Mutations at the interface of an antibody Fv with TAPETUM DETERMINANT 1

The target was TAPETUM DETERMINANT 1, a small protein of flowering plants. Its site combined strands bearing arginines with loops bearing aromatic side chains. All structures and binding effects described here were computed, not measured.

Target sequence: MCLAGNGKMEPNRIWGEKCSKSDIVINQGPTAPLPSGIPTYTVEIMNMCVSGCDISGIHLRCGWFSSARLINPKVFKRLRYNDCLVNDGRPLINGATISFQYANTFLYPLSVSSVICV

Starting Fv: VH: QVQLQQSGPRLVRPSQTLSLTCAISGDSITNTFDIQSWIRQSPSRGLEWLGRTEYNTRWWDDYAVSVKSRITVNPDTSRNQFTLQLNSVTPEDTALYYCARFVFDPARGGGLKDYWGQGTLVTVSS VL: QSALTQPASVSGSPGQSITISCTGTSSYTIYFTDVSWYQQHPDKAPKVLLYELSIRPSGVSSRFSGSKSGNTASLTISGLQAEDQADYHCSSTDDNGLEVFGGGTKLTVL

Folding the sequences together gives this model.
């Protein structure tokens, strides 16, 4: 079962909203470990807004996120505890996917905490 | 060895400001992503998270909605301590107050480590 | 009022396994592995027992494990020992990313 980007099973879009957190879909899965043996994970973040909207200001709940592998901060970075920024806050165009890899001993669940409808 | 030592008054009158200090020894408050928190406990409400501060290029703070209009958590890097300031207290603010520090650095020691102050029982009454 | 509900008390005998639940209210969803558990002995500060649902800090016995099914997280203590008698608190992050605690569970070891 694929959860909405905010980590919830949500009903239909709230009346009057141009977009919602559930329009951002997050998938991740394991990829080949680093030579050191540290696991890696590939993350894909997709804008699946059915009305064709672009979505900016995408923040994720990311817990204690850290990565032994450097991640381009314009793609994904932790701002503070449990607050990570996607795409440096720039709009993710409708239908687009942004992706990155991180390295850690376990998978970090990620969910959308906030968005700004463009 | 990291230790947290609390200080501050145990009796505060209604409408006044409650101020508590938590001094950190054995570690620097400016370590990036280390979290400084205030948590209180009462028989009627159990544990209640009040707020936190953390450093990453600048100081960040987050406060519980229930106290957001009255609370400030201030880091003091020169004294390696952080303070809780809670304004306009009422008897409902009577509680055992803890400071805590959460350290997560896989390179330095693996997973999460938590350190707590000894607790300060604060009574708000006339 | 807490968005996370825990039973007020649980009891068990030495050697048994027990489970303590932590359930989001109808308006509160526990996200993925956004759950921590704290152990608190009488007159002592709490201590992190598990974070990120099931990860044990260094020094925490493997007898403690965490899991989640639907909107209920569970702390399981296997091989119950007298020293496990304590209060247990769950926490998660609310919709605004702020921490919330459950009401706490007193575990009595008989």
């Amino acid at each position: 079962m694929c959860l909405a980007g905010n980590g919830k099973m949500e009903p239909n879009r709230i009346w009057g909203e141009k977009c919602s957190k559930s329009d951002i879909v997050i998938n991740q899965g394991p990829t080949a470990p680093l030579p050191s043996g540290i696991p890696t994970y590939t993350v894909e973040i997709m804008n699946m807004c059915v009305s064709g909207c672009d979505i900016s200001g995408i923040h994720l709940r990311c817990g204690w996120f850290s990565s032994a592998r450097l991640i381009n901060p314009k793609v994904f970075k932790r701002l503070r505890y449990n607050d990570c920024l996607v795409n440096d806050g720039r709009p993710l165009i409708n239908g687009a996917t942004i992706s990155f890899q991180y390295a850690n001993t376990f998978l970090y669940p990620l969910s959308v905490s906030s968005v700004i409808c463009v | 060895q990291v230790q947290l030592q609390q200080s501050g008054p145990r009796l505060v009158r209604p409408s006044q400001t409650l101020s508590l200090t938590c001094a950190i020894s054995g570690d620097s408050i400016t370590n990036t992503f280390d979290i400084q928190s205030w948590i209180r406990q009462s028989p009627s409400r159990g544990l209640e998270w009040l707020g936190r501060t953390e450093y990453n290029t600048r100081w960040w703070d987050d406060y519980a909605v229930s106290v957001k209009s009255r609370i400030t958590v201030n880091p003091d890097t020169s004294r390696n301590q952080f303070t809780l300031q809670l304004n306009s207290v009422t008897p409902e603010d009577t509680a055992l107050y803890y400071c805590a520090r959460f350290v997560f650095d896989p390179a330095r020691g693996g997973g999460l480590k938590d350190y707590w102050g000894q607790g300060t029982l604060v009574t708000v009454s006339s | 009022q807490s968005a996370l509900t825990q039973p007020a008390s649980v009891s068990g005998s030495p050697g048994q396994s027990i489970t303590i639940s932590c359930t989001g209210t109808s308006s509160y969803t526990i996200y993925f592995t956004d759950v921590s558990w704290y152990q608190q002995h009488p007159d002592k500060a709490p201590k992190v027992l598990l974070y990120e649902l099931s990860i044990r800090p260094s020094g925490v016995s493997s007898r403690f494990s965490g899991s989640k099914s639907g909107n209920t997280a569970s702390l399981t203590i296997s091989g119950l020992q007298a020293e496990d008698q304590a209060d247990y608190h769950c926490s998660s992050t609310d919709d605004n990313g702020l921490e919330v605690f459950g009401g706490g569970t007193k575990l009595t070891v008989l």

Numbering runs sequentially along each chain. Binder residues are marked VH or VL, and unmarked residues belong to the target. At the start, VH contacted W64 and the stretch from R78 to Y81, while VL reached residues including R61, F106 and P109. Each design was built on and compared with the best so far, called the working design.

VL G97→N changed a CDR-L3 glycine that only grazed N82. Carrying this mutation, the Fv was predicted to be a stronger binder than the start, and it became the working design. The asparagine hydrogen-bonded to N82 and the Y81 backbone, probably anchoring the loop as glycine could not. Nearby, VL D95 exchanged a backbone hydrogen bond to R61 for a salt bridge.

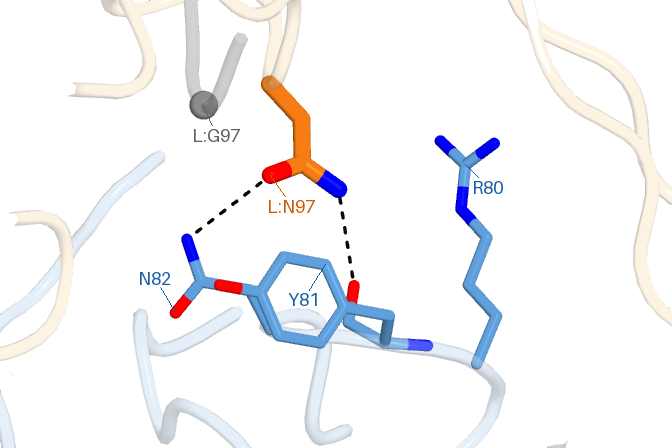
VL G97→N is shown beside Y81 and N82, with the old side chain gray, the new one orange and target residues blue. Here and below, any dashes link polar atoms that lie close in one sampled model; the discussion ignores those that don't recur across predictions.

VH F104→Y altered a CDR-H3 ring lying against W64 and S66, while VL T93→N replaced a CDR-L3 hydrogen-bond partner of N82. What the pair did, basically, was leave predicted binding as it was, and neither was kept. The tyrosine still met W64 and hydrogen-bonded to Y108, while the asparagine bonded to Y81, suggesting an even trade of contacts.

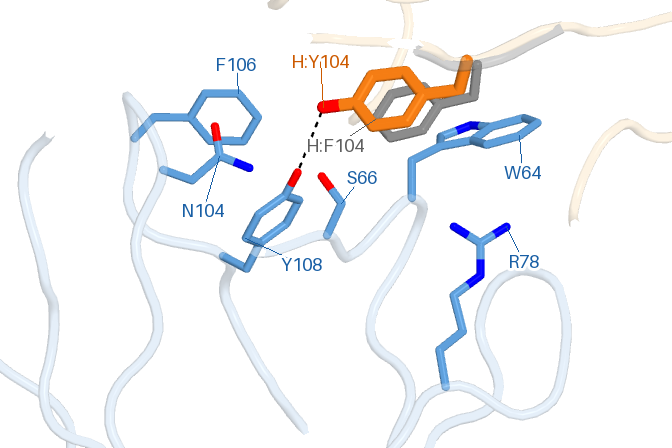
VH F104→Y is shown with W64, S66 and Y108.

VL N97→Y put an aromatic ring in place of the amide bonded to N82 and the Y81 backbone. Modelling estimated that this diminished binding, so asparagine stayed. Tyrosine lay against N82 and hydrogen-bonded to D83 and S113, but these contacts apparently did not repay the loss of the amide's bonds.

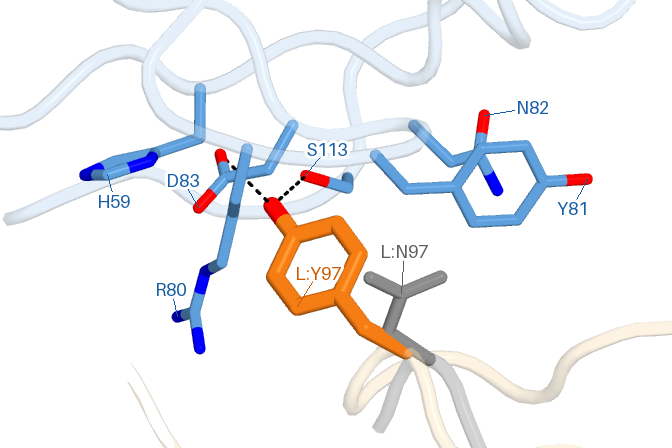
VL N97→Y is shown with Y81, N82, D83 and S113.

VL N97→T offered the same partners, Y81 and N82, a shorter polar side chain. With threonine included, the binder was expected to underperform the working design, and it was set aside. Threonine only brushed both residues, its hydroxyl probably unable to reach as far as the amide.

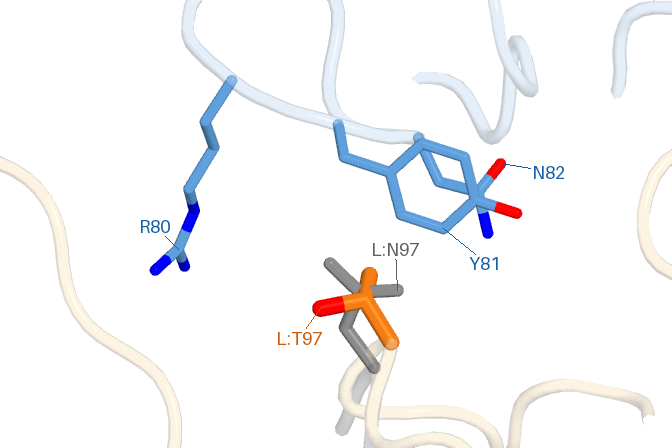
VL N97→T is shown with R80, Y81 and N82.

VH P106→H in CDR-H3 and VL T33→S in CDR-L1 changed residues resting on S66 and P109, respectively. This variant's modelled grip was about as tight as before, and the working design stood. Each replacement kept its predecessor's partner, which may explain the tolerance.

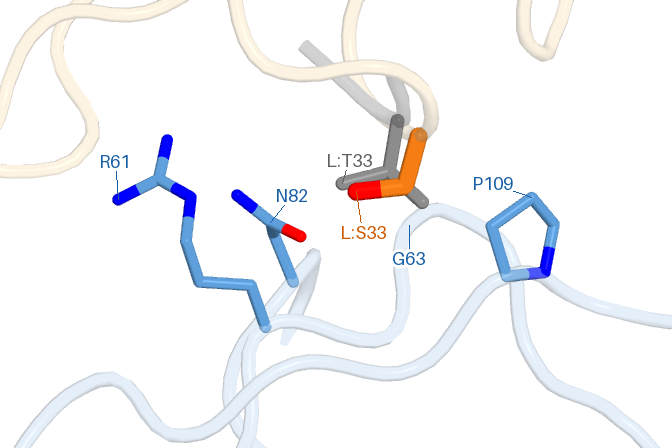
VL T33→S is shown with R61 and P109.

VH P106→Y changed the proline against S66 again, together with VL I55→R at a CDR-L2 position touching F106. Carrying both, the Fv was predicted to bind more strongly, and it became the working design. Both contacts survived, and the tyrosine added a hydrogen bond to R78. That extra reach may have helped, although neither mutation was tested alone.

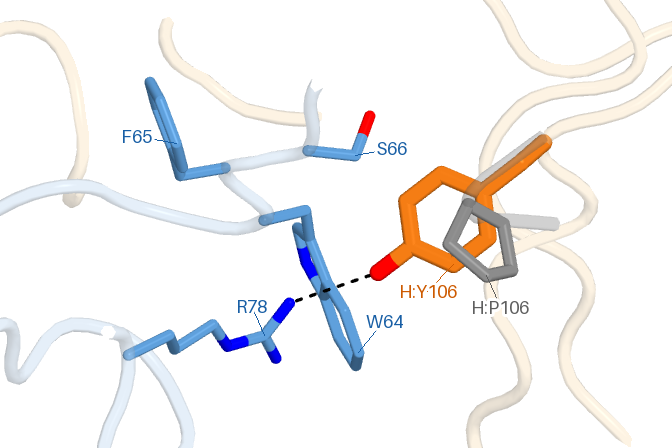
VH P106→Y is shown with S66 and R78.

VH L112→W enlarged a CDR-H3 residue packed against W64, and VL Y31→Q replaced a CDR-L1 ring lying on R61. Their computed effect was to reduce binding greatly, and both were dropped. The tryptophan still met W64, but the glutamine scarcely reached R61, and VH Y106 left S66 and R78 for other partners. Lost aromatic packing against arginine, crowding of CDR-H3, or both could have been responsible.

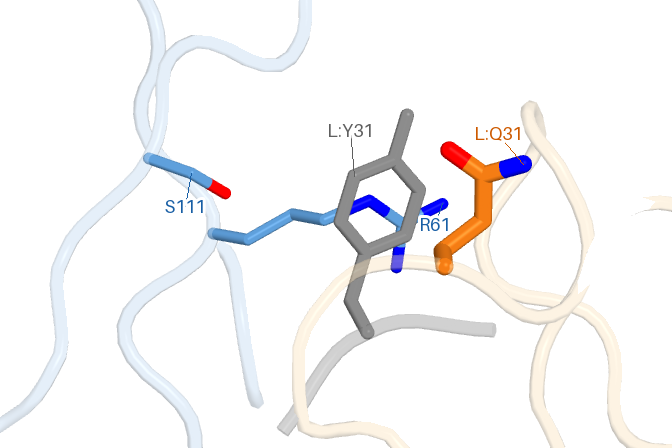
VL Y31→Q is shown with R61 and S111.

VH D34→A removed a CDR-H1 charge with no lasting target contact, while VL F32→D replaced a CDR-L1 ring against P109. Modelling estimated that the pair boosted binding, and both entered the working design. The alanine lightly touched W64, and the aspartate stayed against P109. In CDR-H1, the VH T32 backbone gained a hydrogen bond to R78 and VH F33 met S66, although VH Y106 lost its bond to R78. A better-seated loop or added negative charge on VL, facing a basic site, might explain the gain.

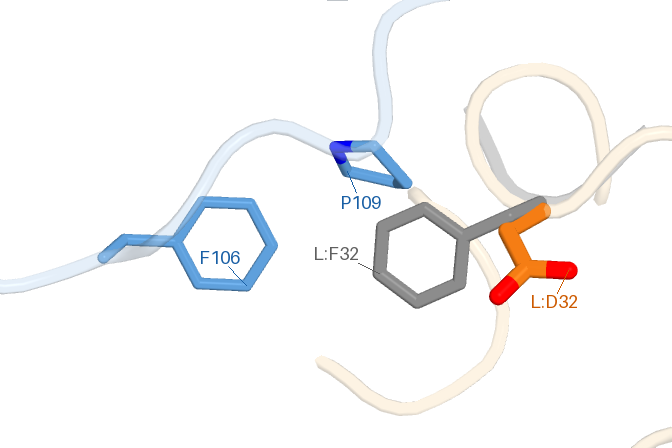
VL F32→D is shown with F106 and P109.

VL E52→W changed a CDR-L2 residue hydrogen-bonded to the W64 backbone, and VL D94→W changed a CDR-L3 residue whose own backbone bonded to R61. With both included, the binder was expected to fall far short of the working design, which stood. VL W52 lay against F106, Y108 and P109, but VL W94 found no stable partner, and VL D95 lost its salt bridges to K21 and R61. Aromatic packing seemingly could not replace this polar network.

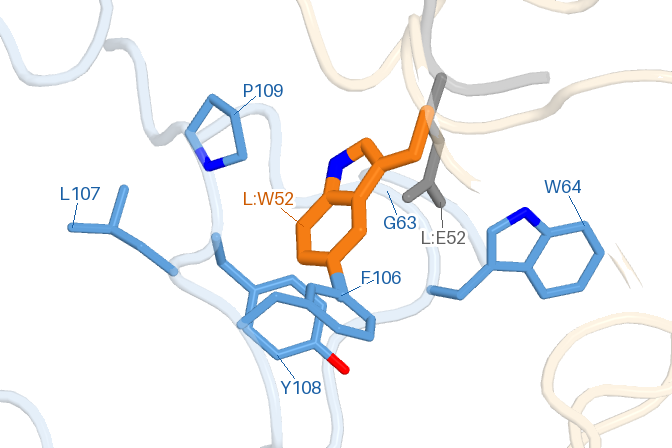
VL E52→W is shown with W64, F106, Y108 and P109.

VL N97→D exchanged the amide bonded to Y81 and N82 for a similarly shaped carboxylate. The variant's predicted grip was looser, so asparagine remained. Aspartate formed a salt bridge with R61 but gave up the original bonds, and neighbouring CDR-L3 contacts lapsed. Its side chain cannot donate a hydrogen bond, which probably mattered more here than charge.

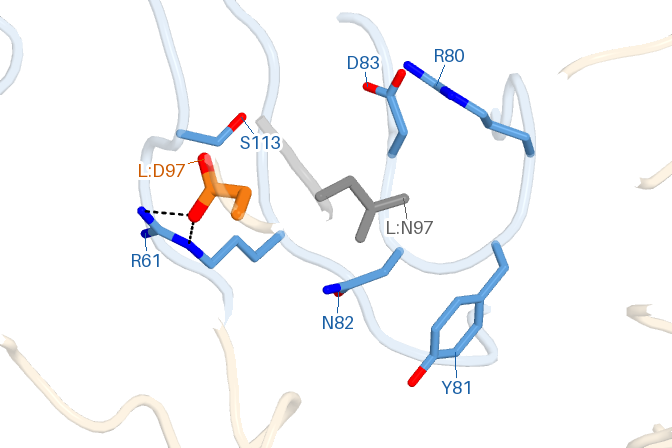
VL N97→D is shown with R61, Y81 and N82.

VH I35→L moved the branch point of a CDR-H1 side chain touching W64 and Y81. Carrying leucine, the Fv was predicted to be much the same binder, and isoleucine was retained. Leucine met the same rings, suggesting that either aliphatic shape sufficed.

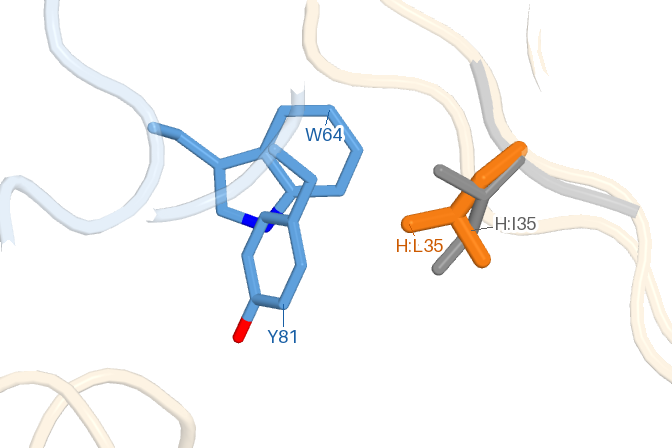
VH I35→L is shown with W64 and Y81.

VH R52→F and VH E54→H both lay in CDR-H2. The arginine had skimmed Y81, while the glutamate had rested against R80 and Y81 and bonded to the Y81 backbone. What the pair did in the model was sharply reduce binding, and neither was kept. Phenylalanine made no persistent contact, and histidine kept the backbone bond and R80 contact but no longer packed against Y81. The salt bridge from VH D62 to R80 also disappeared, so disturbed recognition of R80 and Y81 was a plausible cause.

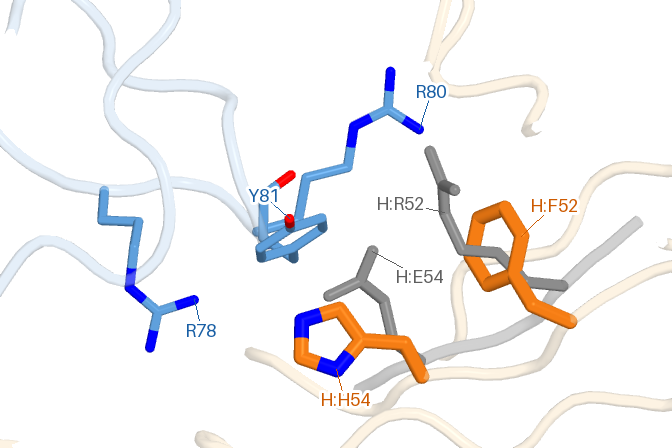
VH R52→F and VH E54→H are shown with R78, R80 and Y81.

VL D32→G and VL T33→N changed adjacent CDR-L1 residues, both against P109. Modelling estimated that they diminished binding, and the working design stood. Asparagine still touched P109, but glycine did not, and VL D34 lost its salt bridge to R61. The loop may have become more mobile, though the mutations' effects were not separated.

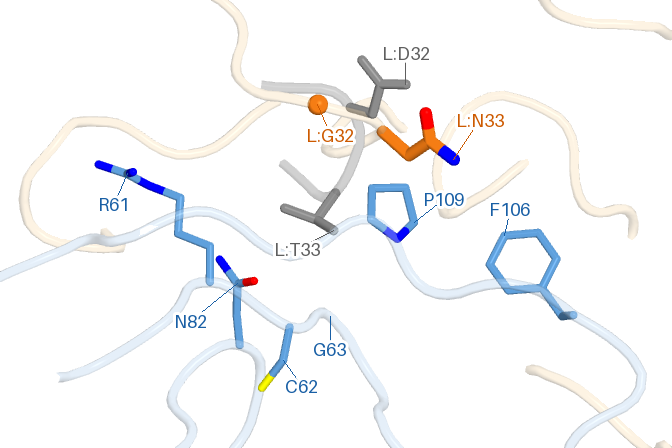
VL D32→G and VL T33→N are shown with R61 and P109.

VH W60→Q replaced a CDR-H2 ring that covered L79 and R80 and bonded to the L79 backbone, while VL D94→R reversed the charge of a residue whose backbone bonded to R61. With these included, the binder was expected to underperform the working design, and both were discarded. Glutamine kept only the R80 contact, and arginine held no steady partner. Poorer coverage of the strand, or repulsion near R61, could account for the loss.

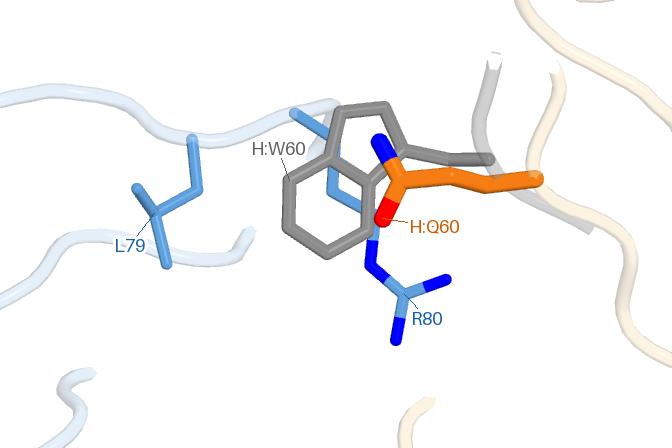
VH W60→Q is shown with L79 and R80.

The best design overall carried VH D34→A, VH P106→Y, VL F32→D, VL I55→R and VL G97→N. It was predicted to bind far better than the start, with a confidently modelled interface.

Final Fv: VH: QVQLQQSGPRLVRPSQTLSLTCAISGDSITNTFAIQSWIRQSPSRGLEWLGRTEYNTRWWDDYAVSVKSRITVNPDTSRNQFTLQLNSVTPEDTALYYCARFVFDYARGGGLKDYWGQGTLVTVSS VL: QSALTQPASVSGSPGQSITISCTGTSSYTIYDTDVSWYQQHPDKAPKVLLYELSRRPSGVSSRFSGSKSGNTASLTISGLQAEDQADYHCSSTDDNNLEVFGGGTKLTVL

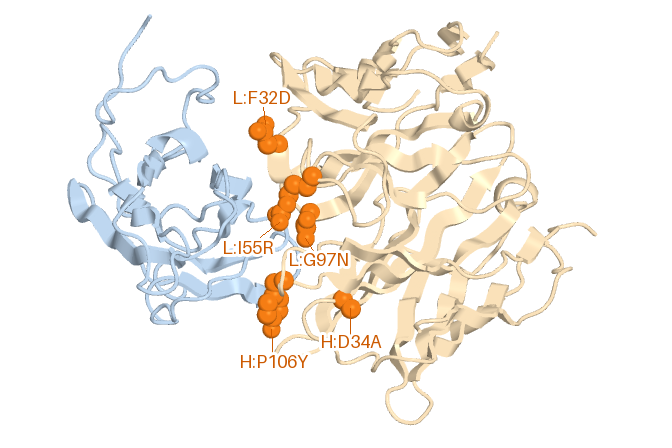
The final complex is shown with the target pale blue, the binder pale orange and side chains differing from the start as orange spheres.

For this target, the predictions favored hydrophobic side chains around W64, supplied by VH I35, VH F102, VH F104 and VH L112, with leucine tolerated at VH 35. Along R78 to Y81, they favored the ring of VH W60, hydrogen bonds to the target backbone from VH E54 and VH N56, and the acid of VH D62. Around R61 they favored aromatic VL Y31 and acidic VL D34 and VL D95. The clearest single preference was asparagine at VL 97, over glycine, threonine, tyrosine or aspartate. Less certainly, because the mutations came in pairs, the predictions argued against adding tryptophans at VH 112, VL 52 or VL 94, replacing the charged VH R52 and VH E54 with rings, or trimming the side chains that covered R61, L79 and P109.